# Mutating a nanobody against a Trm112 family protein

An arginine, directly after a glutamate and an aspartate in one loop, was the most distinctive residue of the site considered here. The target was a Trm112 family protein from Rhodanobacteraceae, and the binder was a nanobody.

Target sequence: MDQRLLSLLRCPASQAPLRPLRRDELDALNRTIAAGTATLADGQPWRTPLQAALITEDRARVYRIEDGIPVMLADQAIPTIGLDGPGDA

Starting nanobody: QVQLQESGGGLVQAGGSLRLSCAASGTIDTKDVGGWYRQAPGKQREWVAGIAPGGAALYADFVKGRFTISRDNAKNTVFLQMNSLKPEDTAVYYCNRRDPFKPPSSWPWGKGTQVTVSS

Predicted complex (target, then binder):
């Protein structure tokens, strides 16, 4: 990740600073995606595993990186409240 | 280790309102996700609502428009305002506070609070 580009990015919903998702966090997110419980902020399900992502410093929202380009749209975020959602403990 | 205590349940007539609270004690990361779940007799536990650290909320379809989740980080408390209650809302309501990137087996749960809605 280009550090200069990362330092300029802000969450479009909250203006929070962003950092790369760590490997353990990415693995957990991909388990949630595989379980079918990941949802974009616009309400649409997200079912495709990610190779990289950004997260707000307050850990509220995850933004996908597609072909090296962050998807910086508030309604396309993955809110963390959708991770490991209802039912299956 | 965190401990969670739900409160605010009770008996209410259909159309009424209740406000549930989930107070946390012990060490808790204010960047956690709060959640409310419910379990009616003979049914599996189901998710009701969740709230992100920054305050963004998401609701199950069956309660959207009637319930509001909120959090007060200074009091380490998550709330569920329930309006326009229906008999179908009768259940034990559970809260949790979780790191969304840790396994569900590690999540702390409260003991639950009973909500009974009479027709």
């Amino acid at each position: 990740m280009d550090q200069r580009l990362l330092s300029l990015l802000r969450c479009p919903a909250s203006q929070a600073p962003l950092r790369p998702l760590r490997r353990d966090e990415l693995d957990a997110l991909n388990r949630t995606i595989a379980a079918g419980t990941a949802t974009l902020a616009d309400g649409q399900p997200w079912r495709t595993p990610l190779q990289a992502a950004l997260i707000t410093e307050d850990r509220a929202r995850v933004y996908r990186i597609e072909d090296g380009i962050p998807v910086m749209l508030a309604d396309q975020a993955i809110p963390t409240i959708g991770l490991d959602g209802p039912g299956d403990a | 280790q965190v401990q969670l205590q739900e409160s605010g349940g009770g008996l209410v007539q259909a159309g009424g309102s209740l406000r549930l609270s989930c107070a946390a004690s012990g060490t808790i990361d204010t960047k956690d996700v709060g959640g409310w779940y419910r379990q009616a007799p003979g049914k599996q536990r189901e998710w009701v609502a969740g709230i992100a650290p920054g305050g963004a909320a998401l609701y199950a379809d069956f309660v959207k428009g009637r319930f509001t989740i909120s959090r007060d980080n200074a009091k380490n408390t998550v709330f569920l305002q329930m309006n326009s209650l229906k008999p179908e809302d009768t259940a034990v309501y559970y809260c949790n506070r979780r790191d969304p990137f840790k396994p569900p087996s590690s999540w702390p749960w409260g003991k639950g609070t009973q909500v009974t809605v009479s027709s």

All structures and changes in binding came from computation, not experiment. Each design carried one mutation and was compared with the incumbent, the best design up to that point. Residues were numbered sequentially along each chain, not by an antibody scheme.

## Arg98 to Gln

Arg98 lay in the binder's CDR3, with no assignable contacts because the starting nanobody could not be placed reliably on the target. For this binder, Gln was predicted to hinder binding. The variant could not be placed either, leaving no structural explanation.

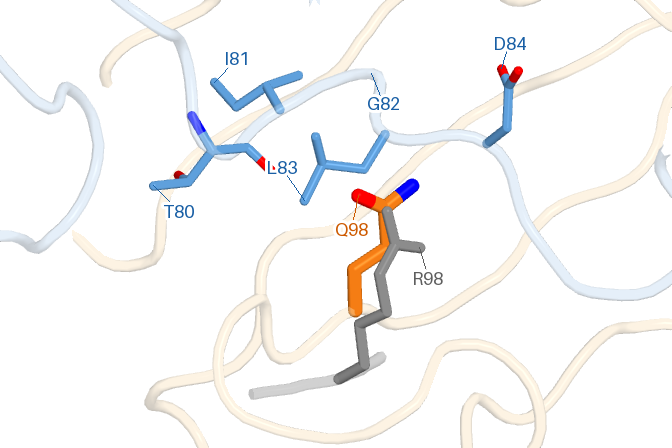
Arg98 to Gln near target Thr80 to Asp84, with the old side chain gray, the new one orange and the target's residues blue. In every panel, a dashed line is a polar contact in that particular model; the text follows the consensus of the predictions, so the two can differ.

## Pro53 to Ile

The binder's Pro53, in CDR2, likewise had no known partners. With Ile there, the modelled association seemed to deteriorate. The pose remained uncertain, and the starting sequence stayed the incumbent.

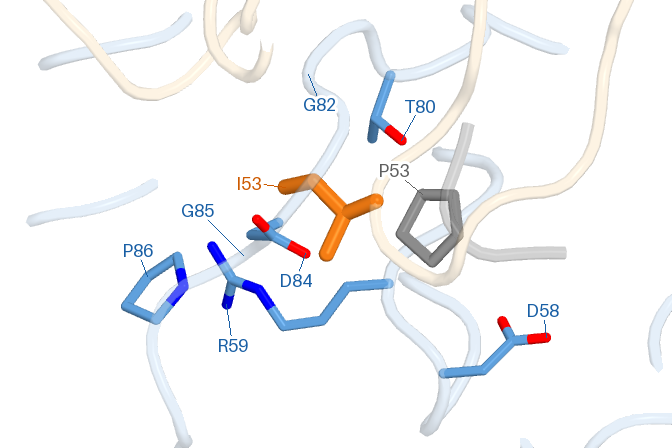
Pro53 to Ile, with target residues including Asp58, Arg59 and Thr80.

## Pro104 to Ser

Pro104 was another CDR3 residue without established contacts. Introducing Ser raised the binder's predicted affinity, and this design became the incumbent. A credible pose emerged, with Ser104 hydrogen-bonded to the backbone of target Asp88. Serine offers hydrogen-bond donors that proline lacks, which may have helped anchor the loop.

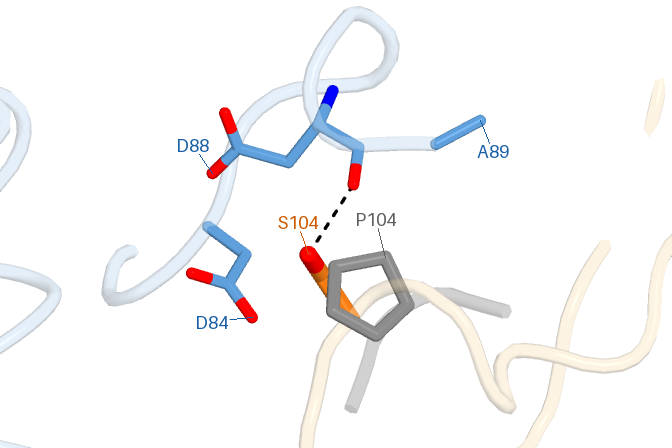
Pro104 to Ser beside target Asp84, Asp88 and Ala89.

## Asp99 to Pro

In the incumbent, Asp99 of CDR3 formed a salt bridge with target Arg59. Proline was predicted to hinder binding severely. No reliable pose remained, probably because the charge pair was gone, although proline could also have distorted the loop.

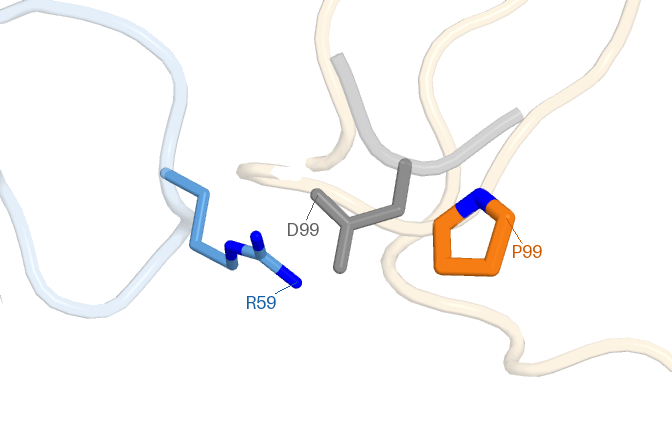
Asp99 to Pro, laid onto the earlier pose beside target Arg59.

## Pro100 to Lys

The binder's next residue, Pro100, rested against target Thr80. With Lys, the computed association deteriorated sharply. The pose became uncertain. A flexible, positive side chain plausibly suited this spot near target Arg59 less than a compact, rigid ring did.

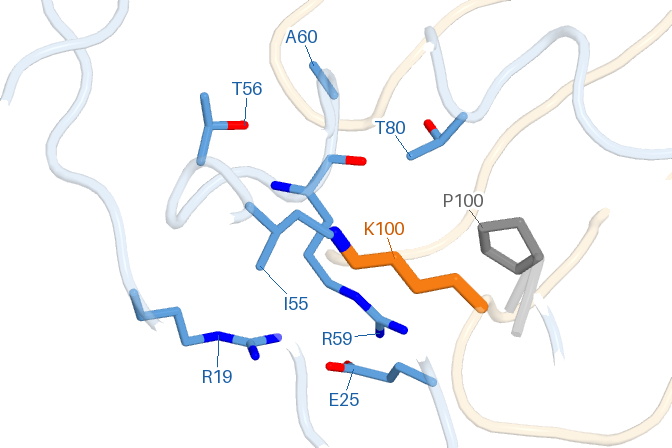
Pro100 to Lys, laid onto the earlier pose near target residues including Arg59 and Thr80.

## Asp99 to Ser

This mutation put a small polar residue in place of the binder's Asp99, the partner of target Arg59. Introducing Ser greatly lowered predicted affinity. The complex again lacked a dependable pose, suggesting that a hydroxyl could not stand in for the carboxylate.

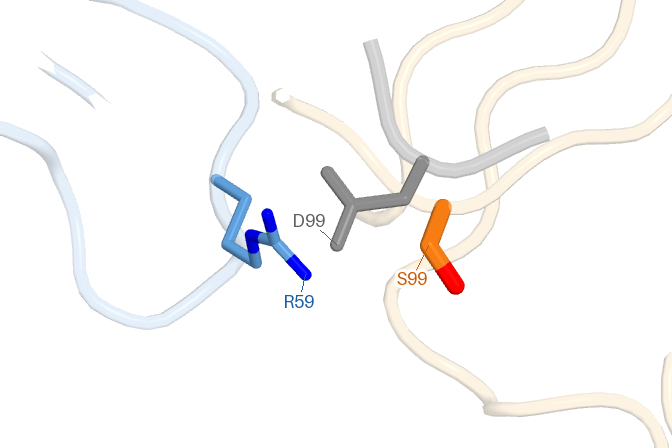
Asp99 to Ser, laid onto the earlier pose beside target Arg59.

## Asp99 to Ala

Here the binder's aspartate facing target Arg59 was cut back to a methyl group. Alanine was expected to hinder binding, though less than Pro or Ser. It too gave no trustworthy pose. All three replacements removed the negative charge, the likeliest common cause, and Asp99 was retained.

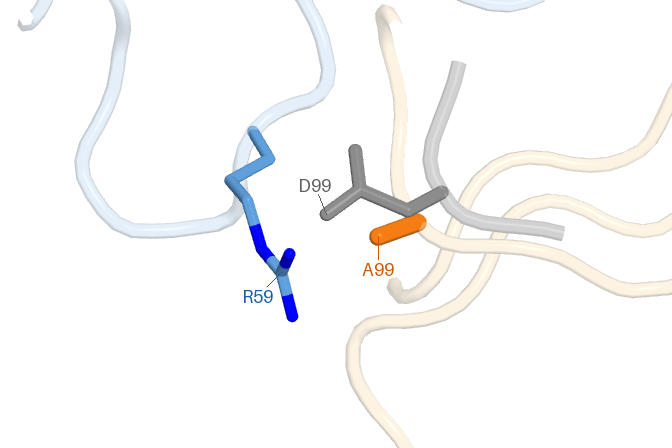
Asp99 to Ala beside target Arg59.

## Ala56 to Tyr

Ala56, in the binder's CDR2, only grazed target Arg61 and Ile81. With Tyr, the modelled association improved, and the mutation was carried forward. The ring lay against target Arg61, Pro79 and Ile81, while binder Leu58 gained contact with Pro79. A broad aromatic face probably covered surface that alanine could hardly reach.

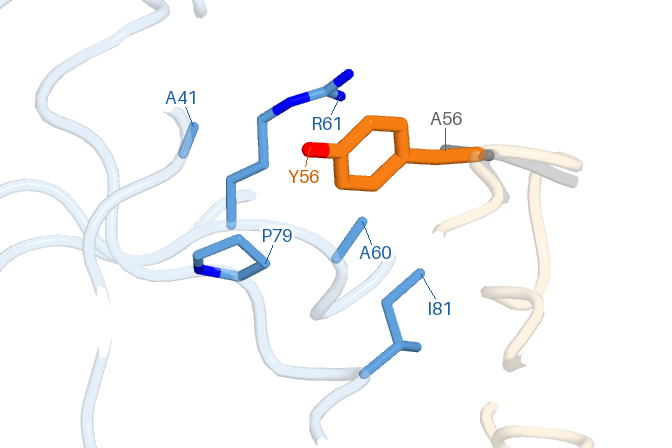
Ala56 to Tyr, with target residues including Arg61, Pro79 and Ile81.

## Arg98 to Gln, with Ser104 and Tyr56 present

In this incumbent, binder Arg98 made only glancing contact with target Ile81. Introducing Gln raised predicted affinity, giving a new incumbent.

Gln98 itself merely brushed target Gly82, but the interface shifted. Binder Asp32 formed a salt bridge with target Arg59, and the backbones of binder Lys31 and Gly54 hydrogen-bonded to target Arg59 and Asp58, respectively. Binder Lys31, Tyr56 and Phe101 each lost some packing. The smaller, neutral residue may have let the loops settle differently. The same mutation had fared worse in the starting sequence, so its effect depended on context.

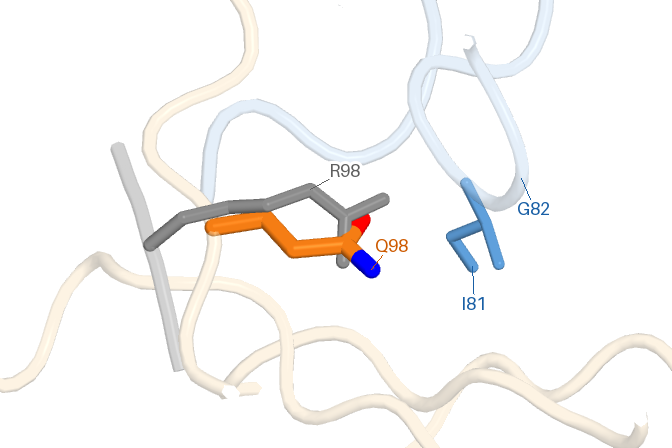
Arg98 to Gln beside target Ile81 and Gly82.

## Ser104 to Gly

The binder's Ser104 now hydrogen-bonded to the backbone of target Asp84. Glycine was predicted to hinder binding badly. The model no longer gave a firm pose. Since neither Gly nor Pro matched Ser, the hydroxyl probably mattered, though glycine's flexibility could also have been costly.

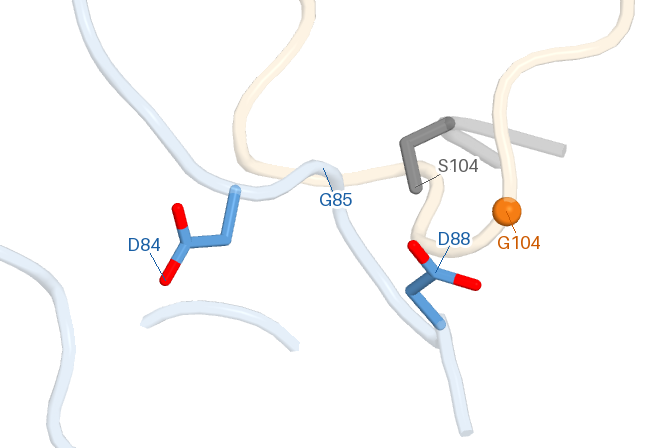
Ser104 to Gly, laid onto the earlier pose near target Asp84, Gly85 and Asp88.

## Phe101 to Ser

Phe101 of CDR3 nestled among target Leu21, Glu25, Ala28, Ile55 and Arg59. With Ser, the computed association deteriorated greatly. The binder could no longer be placed with confidence. A small polar side chain presumably left this largely hydrophobic pocket unfilled.

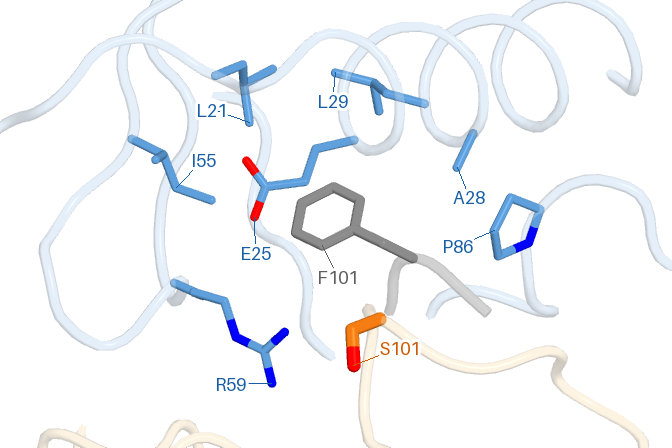
Phe101 to Ser, laid onto the earlier pose among target residues including Leu21, Ala28, Ile55 and Arg59.

## Tyr56 to Thr

The binder's Tyr56 at this stage covered target Ala60, Arg61 and Ile81. Introducing Thr lowered predicted affinity by a large margin. Thr56 hydrogen-bonded to Arg61 but lost the ring's packing. Binder Lys31 gained contact with target Arg59, while binder Gly54 and Trp107 lost their holds on target Asp58 and Gly85. One hydrogen bond apparently could not replace broad surface contact.

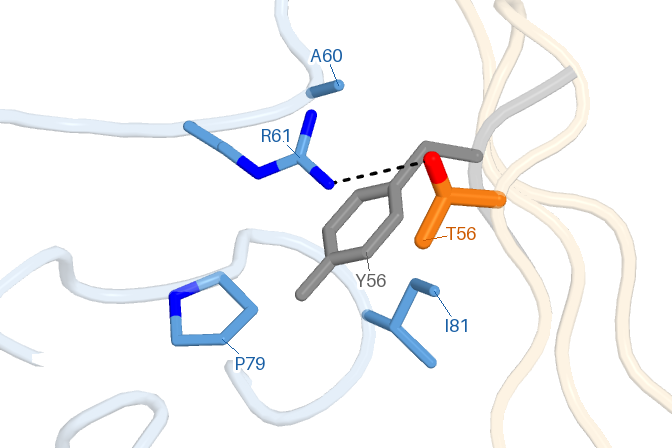
Tyr56 to Thr near target Ala60, Arg61, Pro79 and Ile81.

## Ser105 to Tyr

Ser105, in CDR3, lightly touched target Asp88. Tyrosine was expected to hinder binding strongly. No convincing pose was found. The bulky ring may have crowded the loop, but the contacts did not establish a cause.

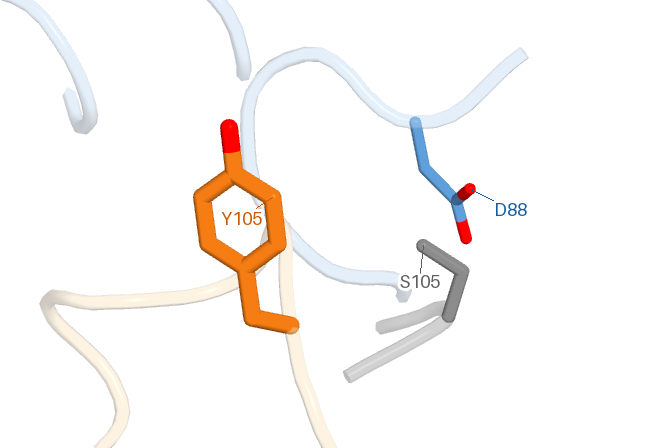
Ser105 to Tyr, laid onto the earlier pose beside target Asp88.

## Tyr56 to His

Histidine offered a smaller ring in place of binder Tyr56, which lay on target Ala60, Arg61 and Ile81. With His, the modelled association deteriorated markedly. His56 packed against and hydrogen-bonded to Arg61 but no longer engaged Ala60 or Ile81. Binder Asp32 lost its salt bridge, and binder Pro53 and Gly54 lost contacts with target Asp58. Aromaticity alone seemed insufficient without tyrosine's reach.

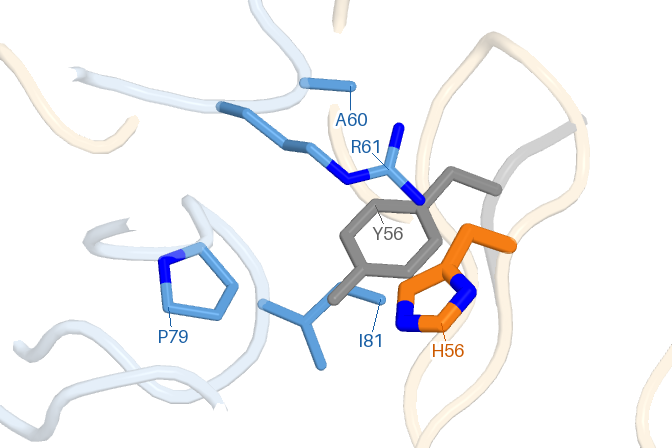
Tyr56 to His near target Ala60, Arg61, Pro79 and Ile81.

## Asp32 to Tyr

Asp32, in the binder's CDR1, formed a salt bridge with target Arg59. Introducing Tyr raised predicted affinity, and this design took over as incumbent.

Tyr32 had no persistent target contact. Elsewhere, binder Trp47 gained packing against target Ile81, and binder Gln98 hydrogen-bonded to the backbone of target Gly82, while contacts with target Ala60 and Gly85 were lost. The benefit was probably indirect, through a shift in pose. Unlike that of Asp99, this salt bridge appeared dispensable.

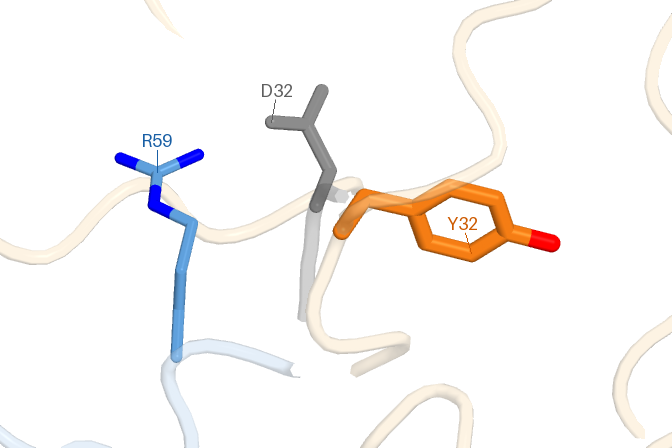
Asp32 to Tyr beside target Arg59.

## Gln98 to Arg

By now binder Gln98 touched target Gly82 and hydrogen-bonded to the backbones of target Thr80, Gly82 and Leu83. Restoring Arg was predicted to hinder binding severely. Of those bonds, only the one to Leu83 survived. Binder Trp47 and Leu58 lost packing along target Pro79 to Gly82, although binder Ala52 and Trp107 gained contacts. In this pose, glutamine's amide, both donor and acceptor, likely matched the exposed backbone better than arginine's longer side chain.

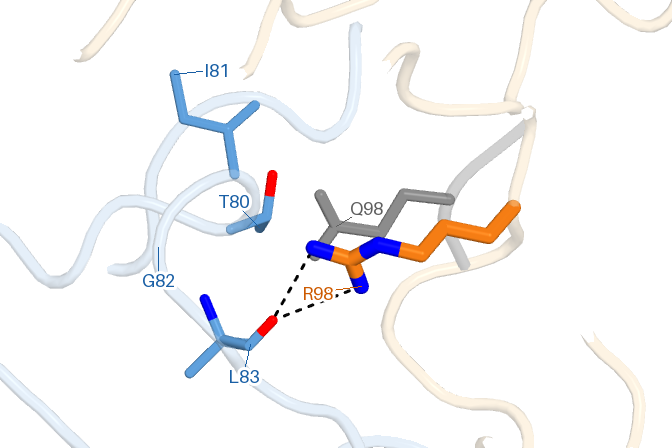
Gln98 to Arg along target Thr80 to Leu83.

## Lys31 to Asp

Lys31 of CDR1 made marginal contact with target Glu57. With Asp, the computed association seemed to deteriorate. Asp31 was just as peripheral, and binder Pro100 gained contact with target Leu83. The contacts explained little, though repulsion from Glu57 was possible.

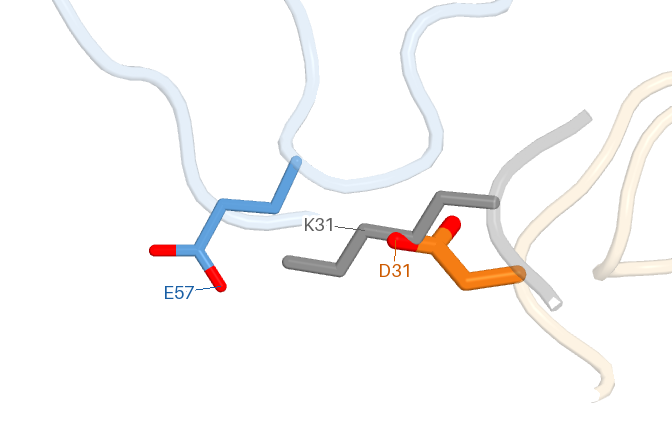
Lys31 to Asp beside target Glu57.

## Tyr56 to Ala

In the incumbent, binder Tyr56 rested on target Arg61 and Ile81. Reintroducing Ala greatly lowered predicted affinity. Ala56 scarcely reached either residue, and binder Trp47 and Leu58 lost packing along target Pro79 to Gly82. New contacts from binder Lys31, Val33 and Ala52 did not compensate. Tyrosine apparently supported its neighbours' packing as well as supplying its own.

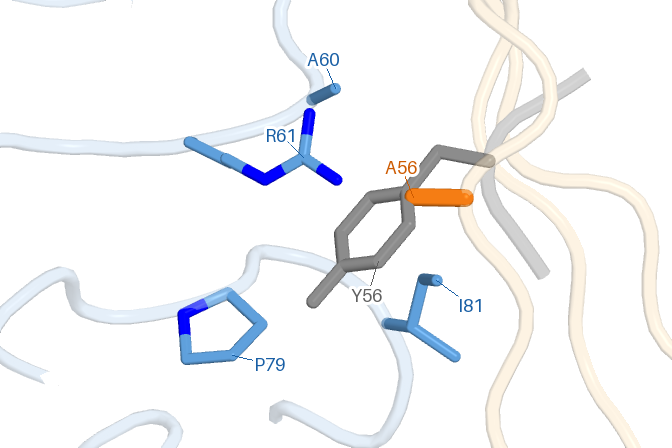
Tyr56 to Ala near target Ala60, Arg61, Pro79 and Ile81.

## What the target asked of a binder

The best design combined Pro104 to Ser, Ala56 to Tyr, Arg98 to Gln and Asp32 to Tyr. It had a confidently modelled interface and was predicted to bind far better than the starting nanobody.

Final nanobody: QVQLQESGGGLVQAGGSLRLSCAASGTIDTKYVGGWYRQAPGKQREWVAGIAPGGYALYADFVKGRFTISRDNAKNTVFLQMNSLKPEDTAVYYCNRQDPFKPSSSWPWGKGTQVTVSS

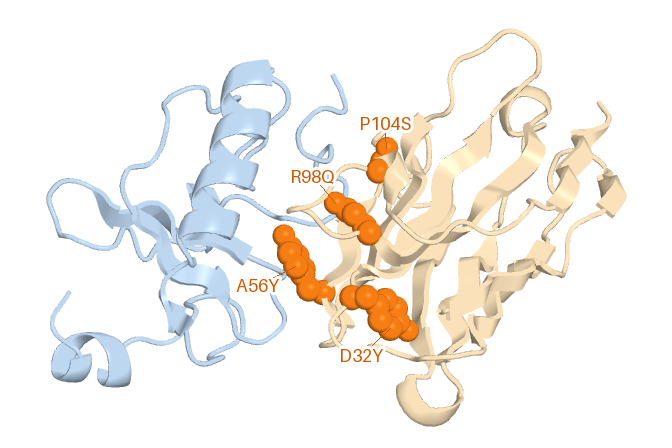
The whole final complex, with the target pale blue, the binder pale orange and the side chains that differ from the start as orange spheres.

Around target Arg59, the predictions favored a carboxylate at binder position 99, a compact proline at 100 against target Thr80, and a large hydrophobic ring at 101 in the pocket lined by target Leu21, Ala28 and Ile55. Along the target loop from Thr80 to Asp88, they favored neutral hydrogen-bonding side chains, with Gln at 98 and Ser at 104. Target Arg61 and Ile81 were best served by Tyr at 56, while binder Val33, Trp47 and Leu58 also packed around Ile81. Tyr was preferred to Asp at 32, despite making no steady contact.

The predictions disfavored removing the charge at binder position 99, shrinking the rings at 56 or 101, and restoring Arg at 98 in the settled interface. They also argued against Lys at 100, Gly or Pro at 104, Tyr at 105 and Asp at 31.